The target is a DUF4142 domain-containing protein from Hyphomicrobiales.

Target sequence: MTQSSTIRLAIVAVTALAFNSFPITGSAQDNALSPQEFADTAAASNTFEIEADGVAMEKAKDEAARTFAKDMISDHENAGLALAMAAKEDNIQVDVTLDEQHRKQLDALKAASETDFDQAYLSTQVLAHEEAVKLFDEYAQSNNSGALKSFAEKTLGTLRAHNVRIHGLTKK

Starting minibinder: VRRRFRFSYDDSVLAYAFRFYLSRRYYYYYRRYHDDDDDDDDDFEDFLSFERAFLKVLRLFLQ

Modelled complex:
């Protein structure tokens, strides 16, 4: 191990050593997503987004919510295409089907009454976009490389802008 | 035997990307024929940009 690599690792390790509580503080970094895990999680999130926005185009009454849903379909279709490209370039096969948790969330949106839908949709979108920003930020800052990392880096700004918009719509 | 087993992950991603293309194409034609005062140049450029990106994906999957 070269002294330069040790010095760079020592900056990170000095932070960890300064806390002296090594077993617990290191576990979150030990759980950094692999490229496969990032791609599958991003695809599931993106698929859920597009499907939820489609429901909102049919059920939302608030015009700002409908405009948000329309814009999210467009931006997340673009992101889905970019994800497909990046995954193929990295030789990673991605499952784009909804997982059980996202399917339950989508079913709940479809079942919401006319009076409850707009709030349920906006609340769902706040949580989904907070999670997406966190996922993409963590992967973009990881030690991974390849087209999927570049995709995360390039997409992060768009997701942050979405997150600002959706929080504004919920008056948070 | 389920019909969906014929789709591998690569095939399912390609099919989903194709759905995005069809969705964007339908939106472009719907607006063009139902909105008389729109700026069709911006919509056309958006569609061409998306189509170009989709064709890149398609070429990678079919090579």
């Amino acid at each position: 191990m070269t002294q330069s690599s040790t010095i760079r690792l020592a900056i990170v390790a000095v932070t960890a050593l300064a806390f002296n509580s090594f077993p617990i503080t290191g576990s979150a970094q030990d759980n950094a997503l692999s490229p496969q895990e990032f791609a599958d999680t991003a695809a599931a999130s993106n698929t859920f987004e597009i499907e939820a926005d489609g429901v909102a185009m049919e059920k939302a009454k608030d015009e700002a919510a409908r405009t948000f849903a329309k814009d999210m379909i467009s931006d997340h279709e673009n992101a889905g295409l970019a994800l497909a490209m990046a995954a193929k370039e990295d030789n990673i096969q991605v499952d784009v089907t909804l997982d059980e948790q996202h399917r339950k969330q989508l079913d709940a949106l479809k079942a919401a009454s006319e009076t409850d839908f707009d709030q349920a949709y906006l609340s769902t979108q706040v949580l989904a976009h907070e999670e997406a920003v966190k996922l993409f930020d963590e992967y973009a800052q990881s030690n991974n490389s390849g087209a999927l990392k570049s995709f995360a880096e390039k997409t992060l700004g768009t997701l942050r802008a979405h997150n600002v918009r959706i929080h504004g719509l919920t008056k948070k | 035997v389920r019909r969906r087993f014929r789709f591998s992950y690569d095939d399912s991603v390609l099919a989903y990307a194709f759905r995005f293309y069809l969705s964007r194409r339908y939106y472009y034609y719907y607006r063009r024929y139902h909105d008389d005062d729109d700026d069709d140049d911006d919509d056309f450029e958006d569609f061409l940009s998306f189509e170009r990106a989709f064709l890149k994906v398609l070429r990678l999957f079919l090579q």

All structures and binding effects described here are predicted by computation; none is measured in the laboratory.

## Variant 1: F61→V

With F61→V in the binder's second helix, predicted affinity rises. Both side chains rest against target K88, so the smaller valine keeps the same partner. In the first helix, binder S12 gains contact with target Q93 and V94, while binder Y9 leaves Q93 and binder V13 leaves V94. Removing the ring may let the binder settle differently. This variant becomes the reference, the design on which further replacements are made.

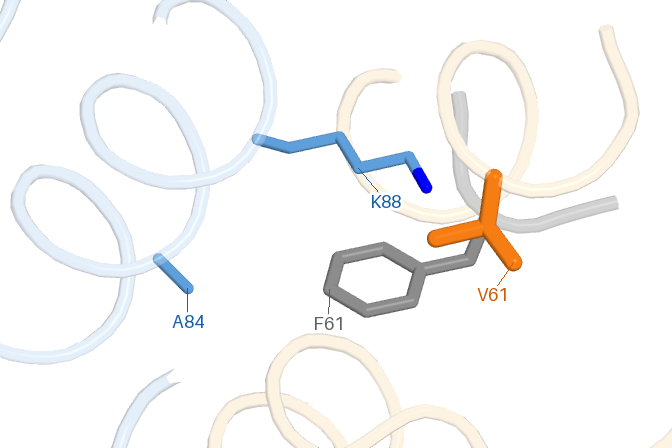
F61→V beside target A84 and K88, with the old side chain gray, the new one orange and target residues blue. These views use one predicted model apiece and draw its polar contacts as dashes; some don't hold up in repeat predictions, and the text doesn't count them.

## Variant 2: L60→D

L60→D is strongly disfavored by the calculation. In the second helix, leucine lies against target K88 and E89; with aspartate, the binder has no reliable placement. A short, charged side chain probably cannot replace leucine's nonpolar contact, and E89 may repel it. L60 stays.

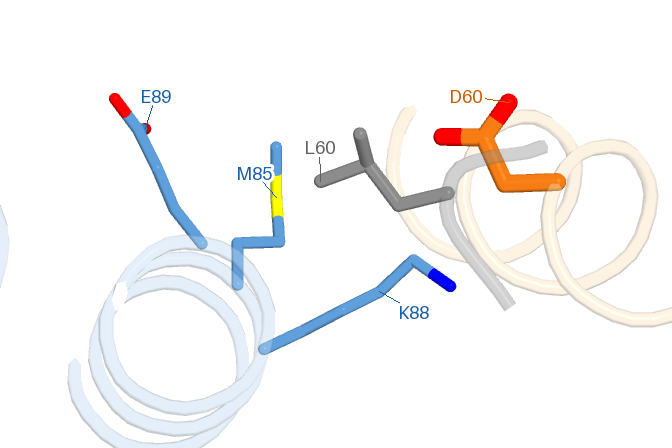
L60→D with target M85, K88 and E89.

## Variant 3: F20→L

Predicted affinity rises sharply with F20→L, midway along the first helix. Phenylalanine contacts target I50, E77 and G80, whereas leucine trades I50 for L81. Binder Y27 also reaches target I73. Glycine has no side chain, so a helix can approach closely at G80, and a compact hydrophobic residue plausibly fits there better than a rigid ring. L20 joins the reference.

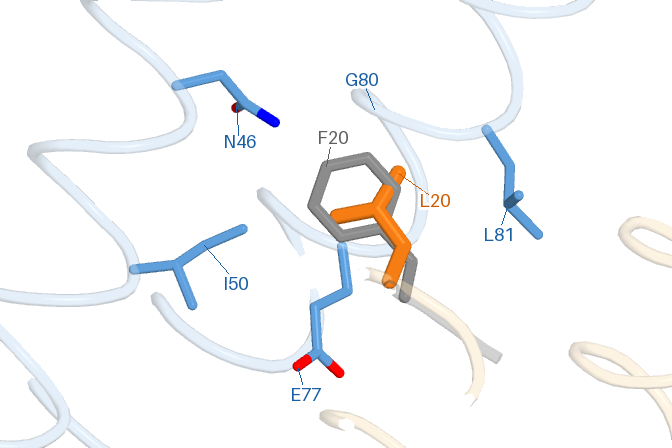
F20→L among target N46, I50, E77, G80 and L81.

## Variant 4: A17→L

A17→L brings a steep fall in predicted affinity. Alanine only grazes target L81 and A84. Leucine makes firmer contact with A84, but farther along the helix, binder L20 and S23 lose target E77, and binder R24 loses its hydrogen bond to the backbone of target S74. The added bulk appears to push the helix out of position. Alanine is kept.

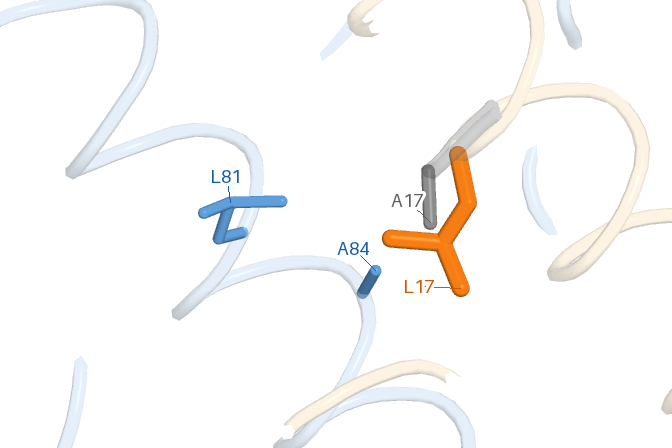
A17→L next to target L81 and A84.

## Variant 5: V13→T

V13→T leaves predicted affinity essentially unchanged. Valine sits against target A84 and K88. Threonine, similar in shape but bearing a hydroxyl, keeps A84, gives up K88 and hydrogen-bonds to the target loop at I92, Q93 and V94. These bonds may only repay the lost contact and the cost of taking a hydroxyl out of water. The reference retains valine.

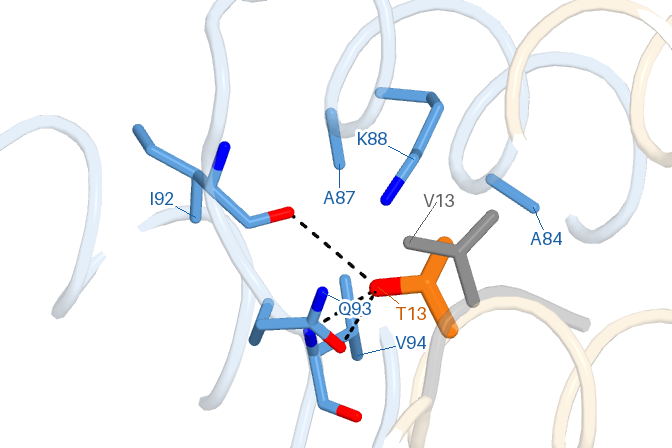
V13→T with target A84, A87, K88, I92, Q93 and V94.

## Variant 6: D11→N

The calculation is indifferent to D11→N. Neither side chain engages the target consistently, so this charge on the first helix seems to matter little. The replacement is not adopted here.

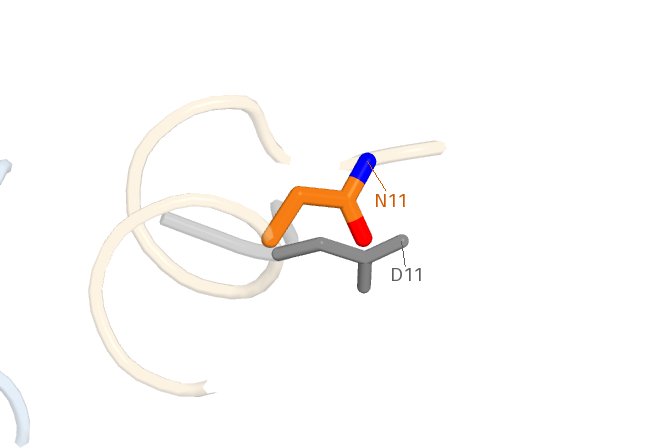
D11→N, with no target residue near enough to draw.

## Variant 7: D46→T

For D46→T, predicted affinity falls sharply. This second-helix aspartate only brushes target S74, and threonine makes no lasting contact. So small a difference in contacts does not explain so large an effect. The binder keeps D46.

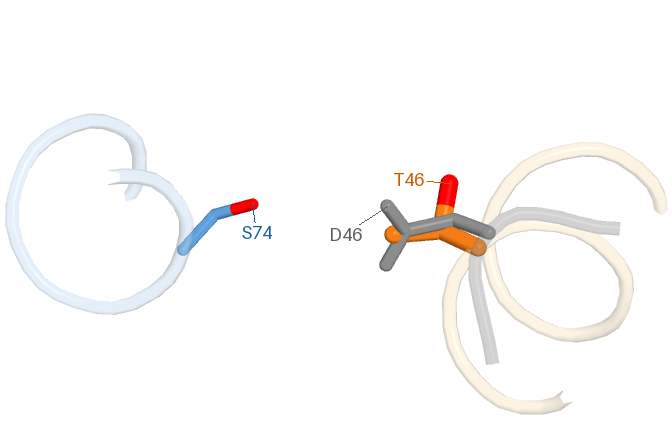
D46→T near target S74.

## Variant 8: L20→K

The calculation strongly disfavors L20→K. Leucine fits against target E77, G80 and L81, but the lysine variant yields no dependable complex. Although E77 offers an opposite charge, burying an amino group at this largely nonpolar spot probably costs more than pairing could return. Leucine remains.

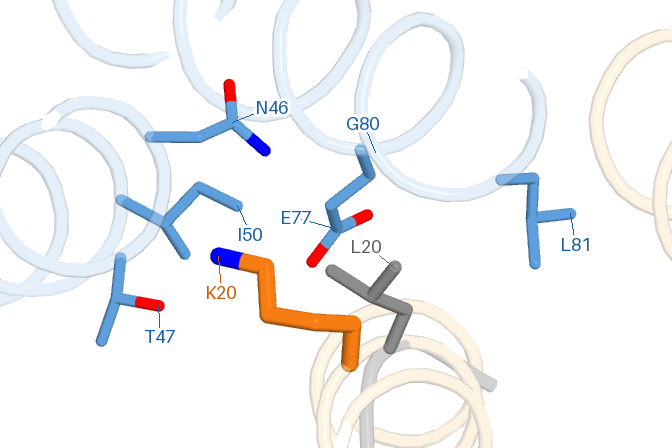
L20→K, laid onto the earlier design's pose, with target N46, T47, I50, E77, G80 and L81.

## Variant 9: R24→A

With R24→A, predicted affinity holds about level. The first-helix arginine forms a salt bridge with target E77 and hydrogen bonds to target N78 and the S74 backbone. Alanine retains only the hydrogen bond from its own backbone to E77. Elsewhere, binder Y9 gains target N91 and I92, and binder Y30 bonds to the backbone of target M57. Either these gains compensate, or the arginine contributes little, as is common for polar contacts that compete with water. The reference is unchanged.

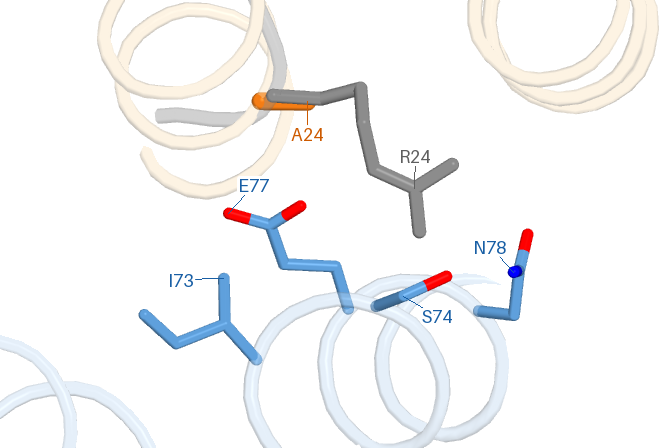
R24→A with target I73, S74, E77 and N78.

## Variant 10: V13→Y

V13→Y lowers predicted affinity greatly. Tyrosine loses valine's contact with target A84 and spreads over A87, K88, I92, Q93 and V94, hydrogen-bonding to the I92 backbone. Broader contact need not mean better fit: the ring is probably too large for the space between the target's helix and loop. V13 stays.

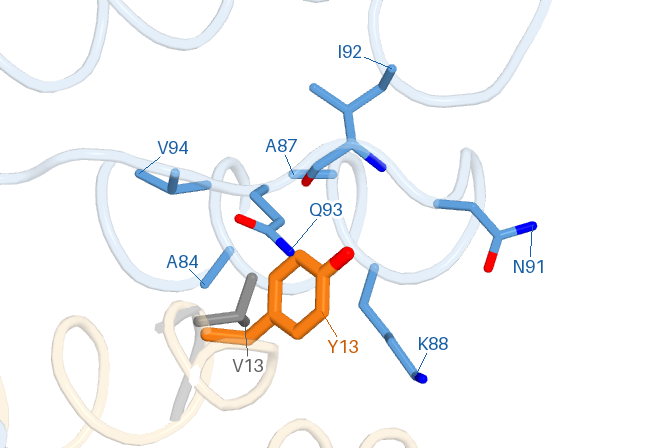
V13→Y, with the old binder laid onto the new pose, among target A84, A87, K88, N91, I92, Q93 and V94.

## Variant 11: Y9→P/D11→N/R24→A/F44→R

The combination Y9→P/D11→N/R24→A/F44→R is favored by the calculation. Where tyrosine only skims target Q93, proline nestles against N91, I92 and Q93. Proline is often tolerated near the start of a helix, as here. A24 again keeps just a backbone bond to target E77, and binder positions 11 and 44 stay clear of the target.

D11→N and R24→A were each neutral alone, which suggests a role for the other replacements, but none can be credited individually. All four enter the reference.

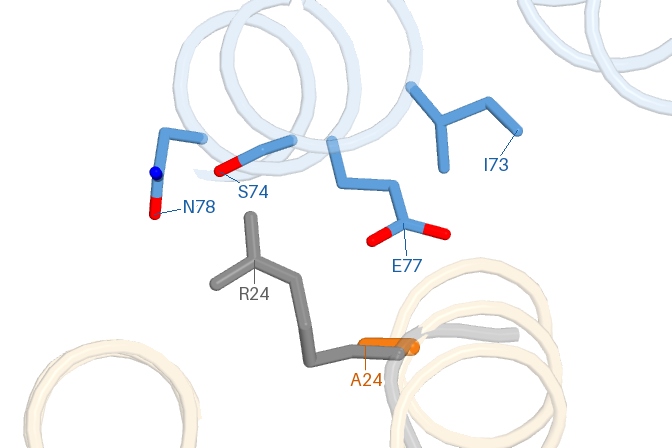
R24→A, one of this variant's replacements, with target I73, S74, E77 and N78.

## Variant 12: A15→M

Predicted affinity hardly moves with A15→M. Like alanine, methionine makes only glancing contact with target V96, so its extra length seems to find nothing to fill. The reference keeps A15.

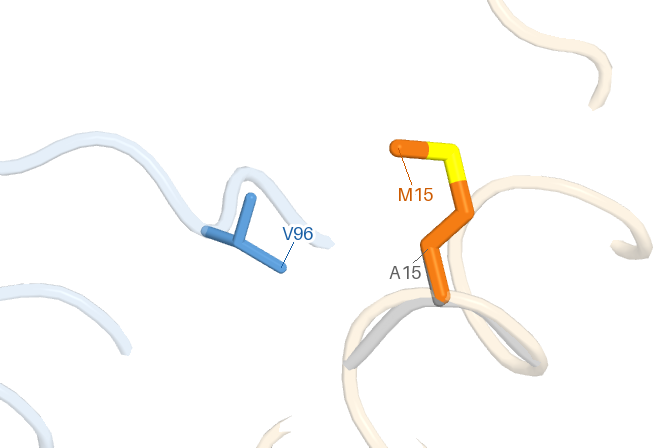
A15→M near target V96.

## Variant 13: V13→T

Made on the current reference, V13→T is disfavored by the calculation. Valine now contacts target A87 as well as A84 and K88. Threonine keeps only A84 of these and hydrogen-bonds to target Q93 and V94. Binder P9 also loses target N91, and binder D10 loses its salt bridge to target K88. The replacement that was neutral earlier may now have more to disturb, which shows how an effect can depend on neighboring residues. Valine is retained.

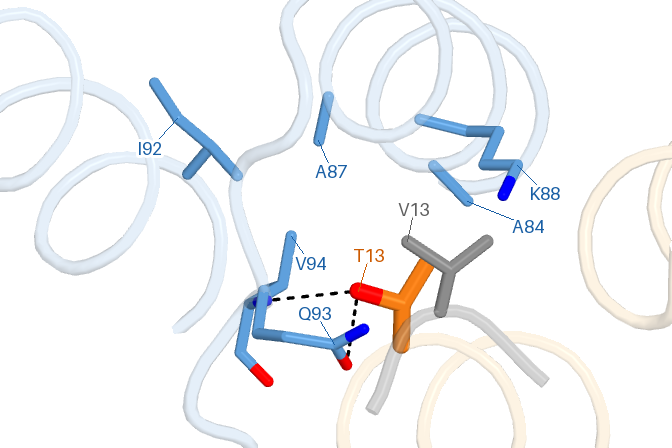
V13→T with target A84, A87, K88, I92, Q93 and V94.

## Variant 14: D43→L

Predicted affinity rises with D43→L in the second helix. Neither residue holds a contact with the target. In the binder's acidic connecting loop, however, D35 meets target K70 and D38 forms a salt bridge with it, while D37 comes near the like-charged target E63. The effect is probably indirect: leucine suits a helix better than aspartate and may reposition the loop. L43 is carried forward.

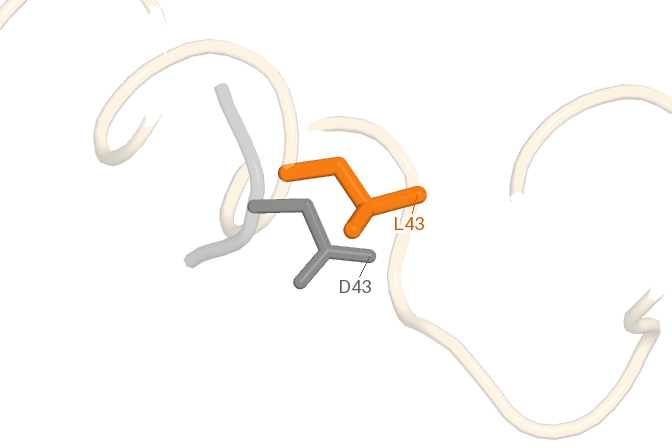
D43→L, with no target residue close enough to show.

## Variant 15: L60→I

L60→I is neither favored nor disfavored by the calculation. Both isomers lie against target M85 and K88. Taken with the aspartate result, this suggests that hydrophobic character matters more here than exact branching. The reference keeps leucine.

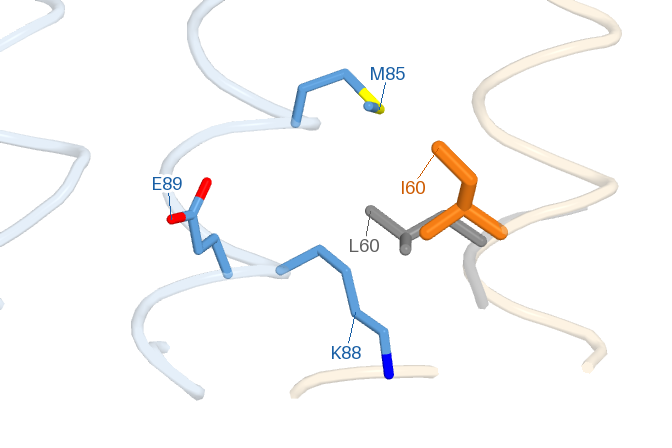
L60→I beside target M85, K88 and E89.

## Variant 16: V61→L

With V61→L, predicted affinity falls. Leucine contacts target K88 just as valine does; elsewhere, binder P9 gains target Q93 and binder D35 loses target K70. The local contacts do not explain the fall, but valine has now outperformed both phenylalanine and leucine, suggesting a preference for a small side chain. V61 stays.

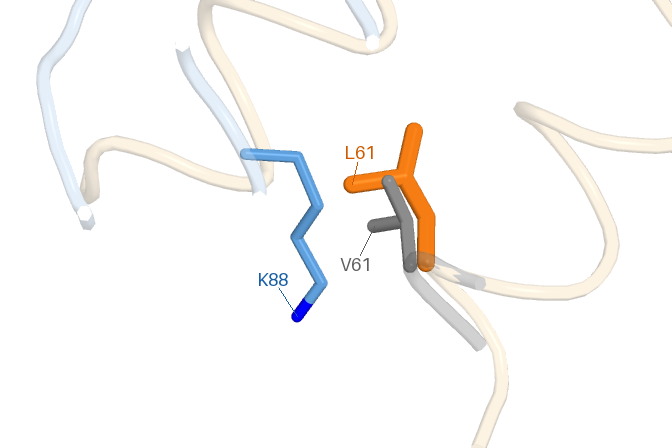
V61→L against target K88.

## Variant 17: V13→R

A large fall in predicted affinity follows V13→R. Valine's fit against target A84, A87 and K88 gives way to a complex whose arrangement is uncertain. Arginine is probably too long for this site, and it brings positive charge near K88. Valine is kept again.

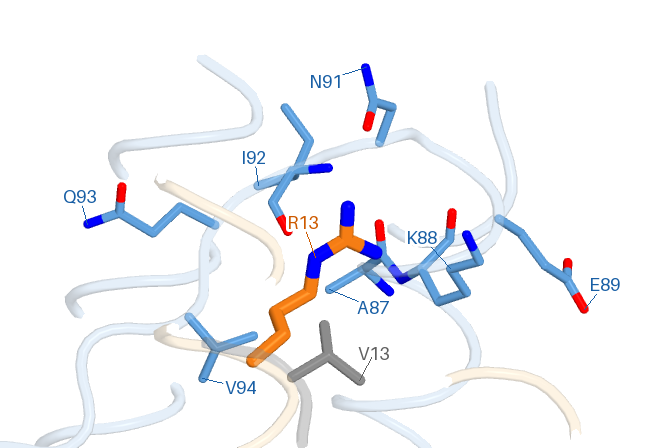
V13→R, laid onto the earlier design's pose, with target A87, K88, E89, N91, I92, Q93 and V94.

## Variant 18: R6→N

R6→N has no appreciable effect on predicted affinity. In the binder's N-terminal loop, arginine forms a salt bridge with target D40 and leans on target Q93. Asparagine does neither, although binder P9 picks up Q93. A salt bridge from a presumably flexible segment seems to be worth little. R6 remains in the reference.

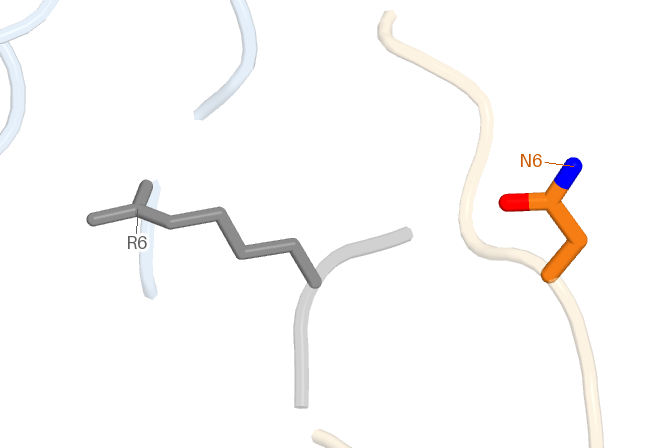
R6→N, with the old binder laid onto the new pose and no target residue within drawing range.

## Variant 19: K56→N

Predicted affinity stays about the same with K56→N. The second-helix lysine rests on target M85, which the shorter asparagine scarcely reaches. The contact appears dispensable, perhaps because binder V57 and L60 also cover M85. The replacement is not adopted.

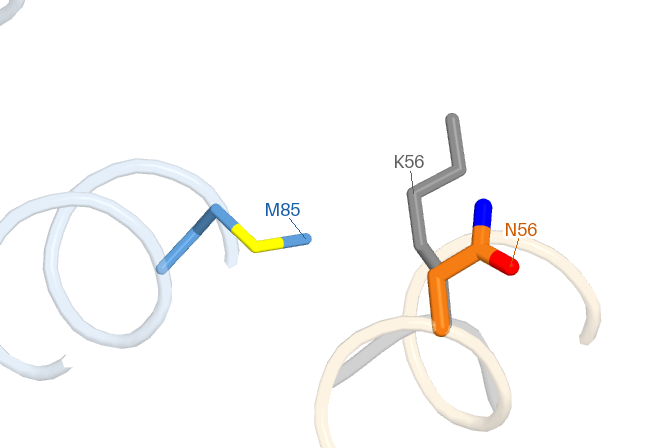
K56→N near target M85.

## What the target asks of a binder

The best design overall is variant 14, which carries Y9→P/D11→N/F20→L/R24→A/D43→L/F44→R/F61→V. Its predicted affinity is far above that of the starting design, and its interface is modelled with confidence.

Final sequence: VRRRFRFSPDNSVLAYAFRLYLSARYYYYYRRYHDDDDDDDDLREDFLSFERAFLKVLRLVLQ

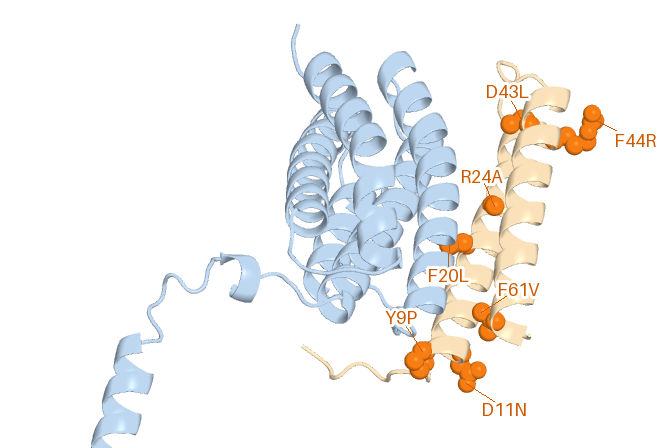
The final complex, with the target pale blue, the binder pale orange and the side chains that differ from the start as orange spheres.

The predictions favor closely fitted nonpolar side chains along the target helix from G80 to K88. On the binder's first helix, this means valine at 13, a small residue such as alanine at 17, and leucine at 20. On the second, it means leucine or isoleucine at 60, against target M85 and K88, and valine at 61. Binder Y16, Y27, F50, F54 and V57 extend the modelled interface, although their own contributions are untested.

Polar contacts appear less decisive: binder R6, R24 and K56 can each be replaced with little predicted change. Away from the main contact surface, the calculation prefers leucine to aspartate at binder 43 and aspartate to threonine at 46. Proline at 9 is favored as part of a combination.

The predictions argue against extra bulk at binder positions 13, 17, 20 and 61, and against the charged replacements tried at 13, 20 and 60, even where an opposite charge lies nearby on the target.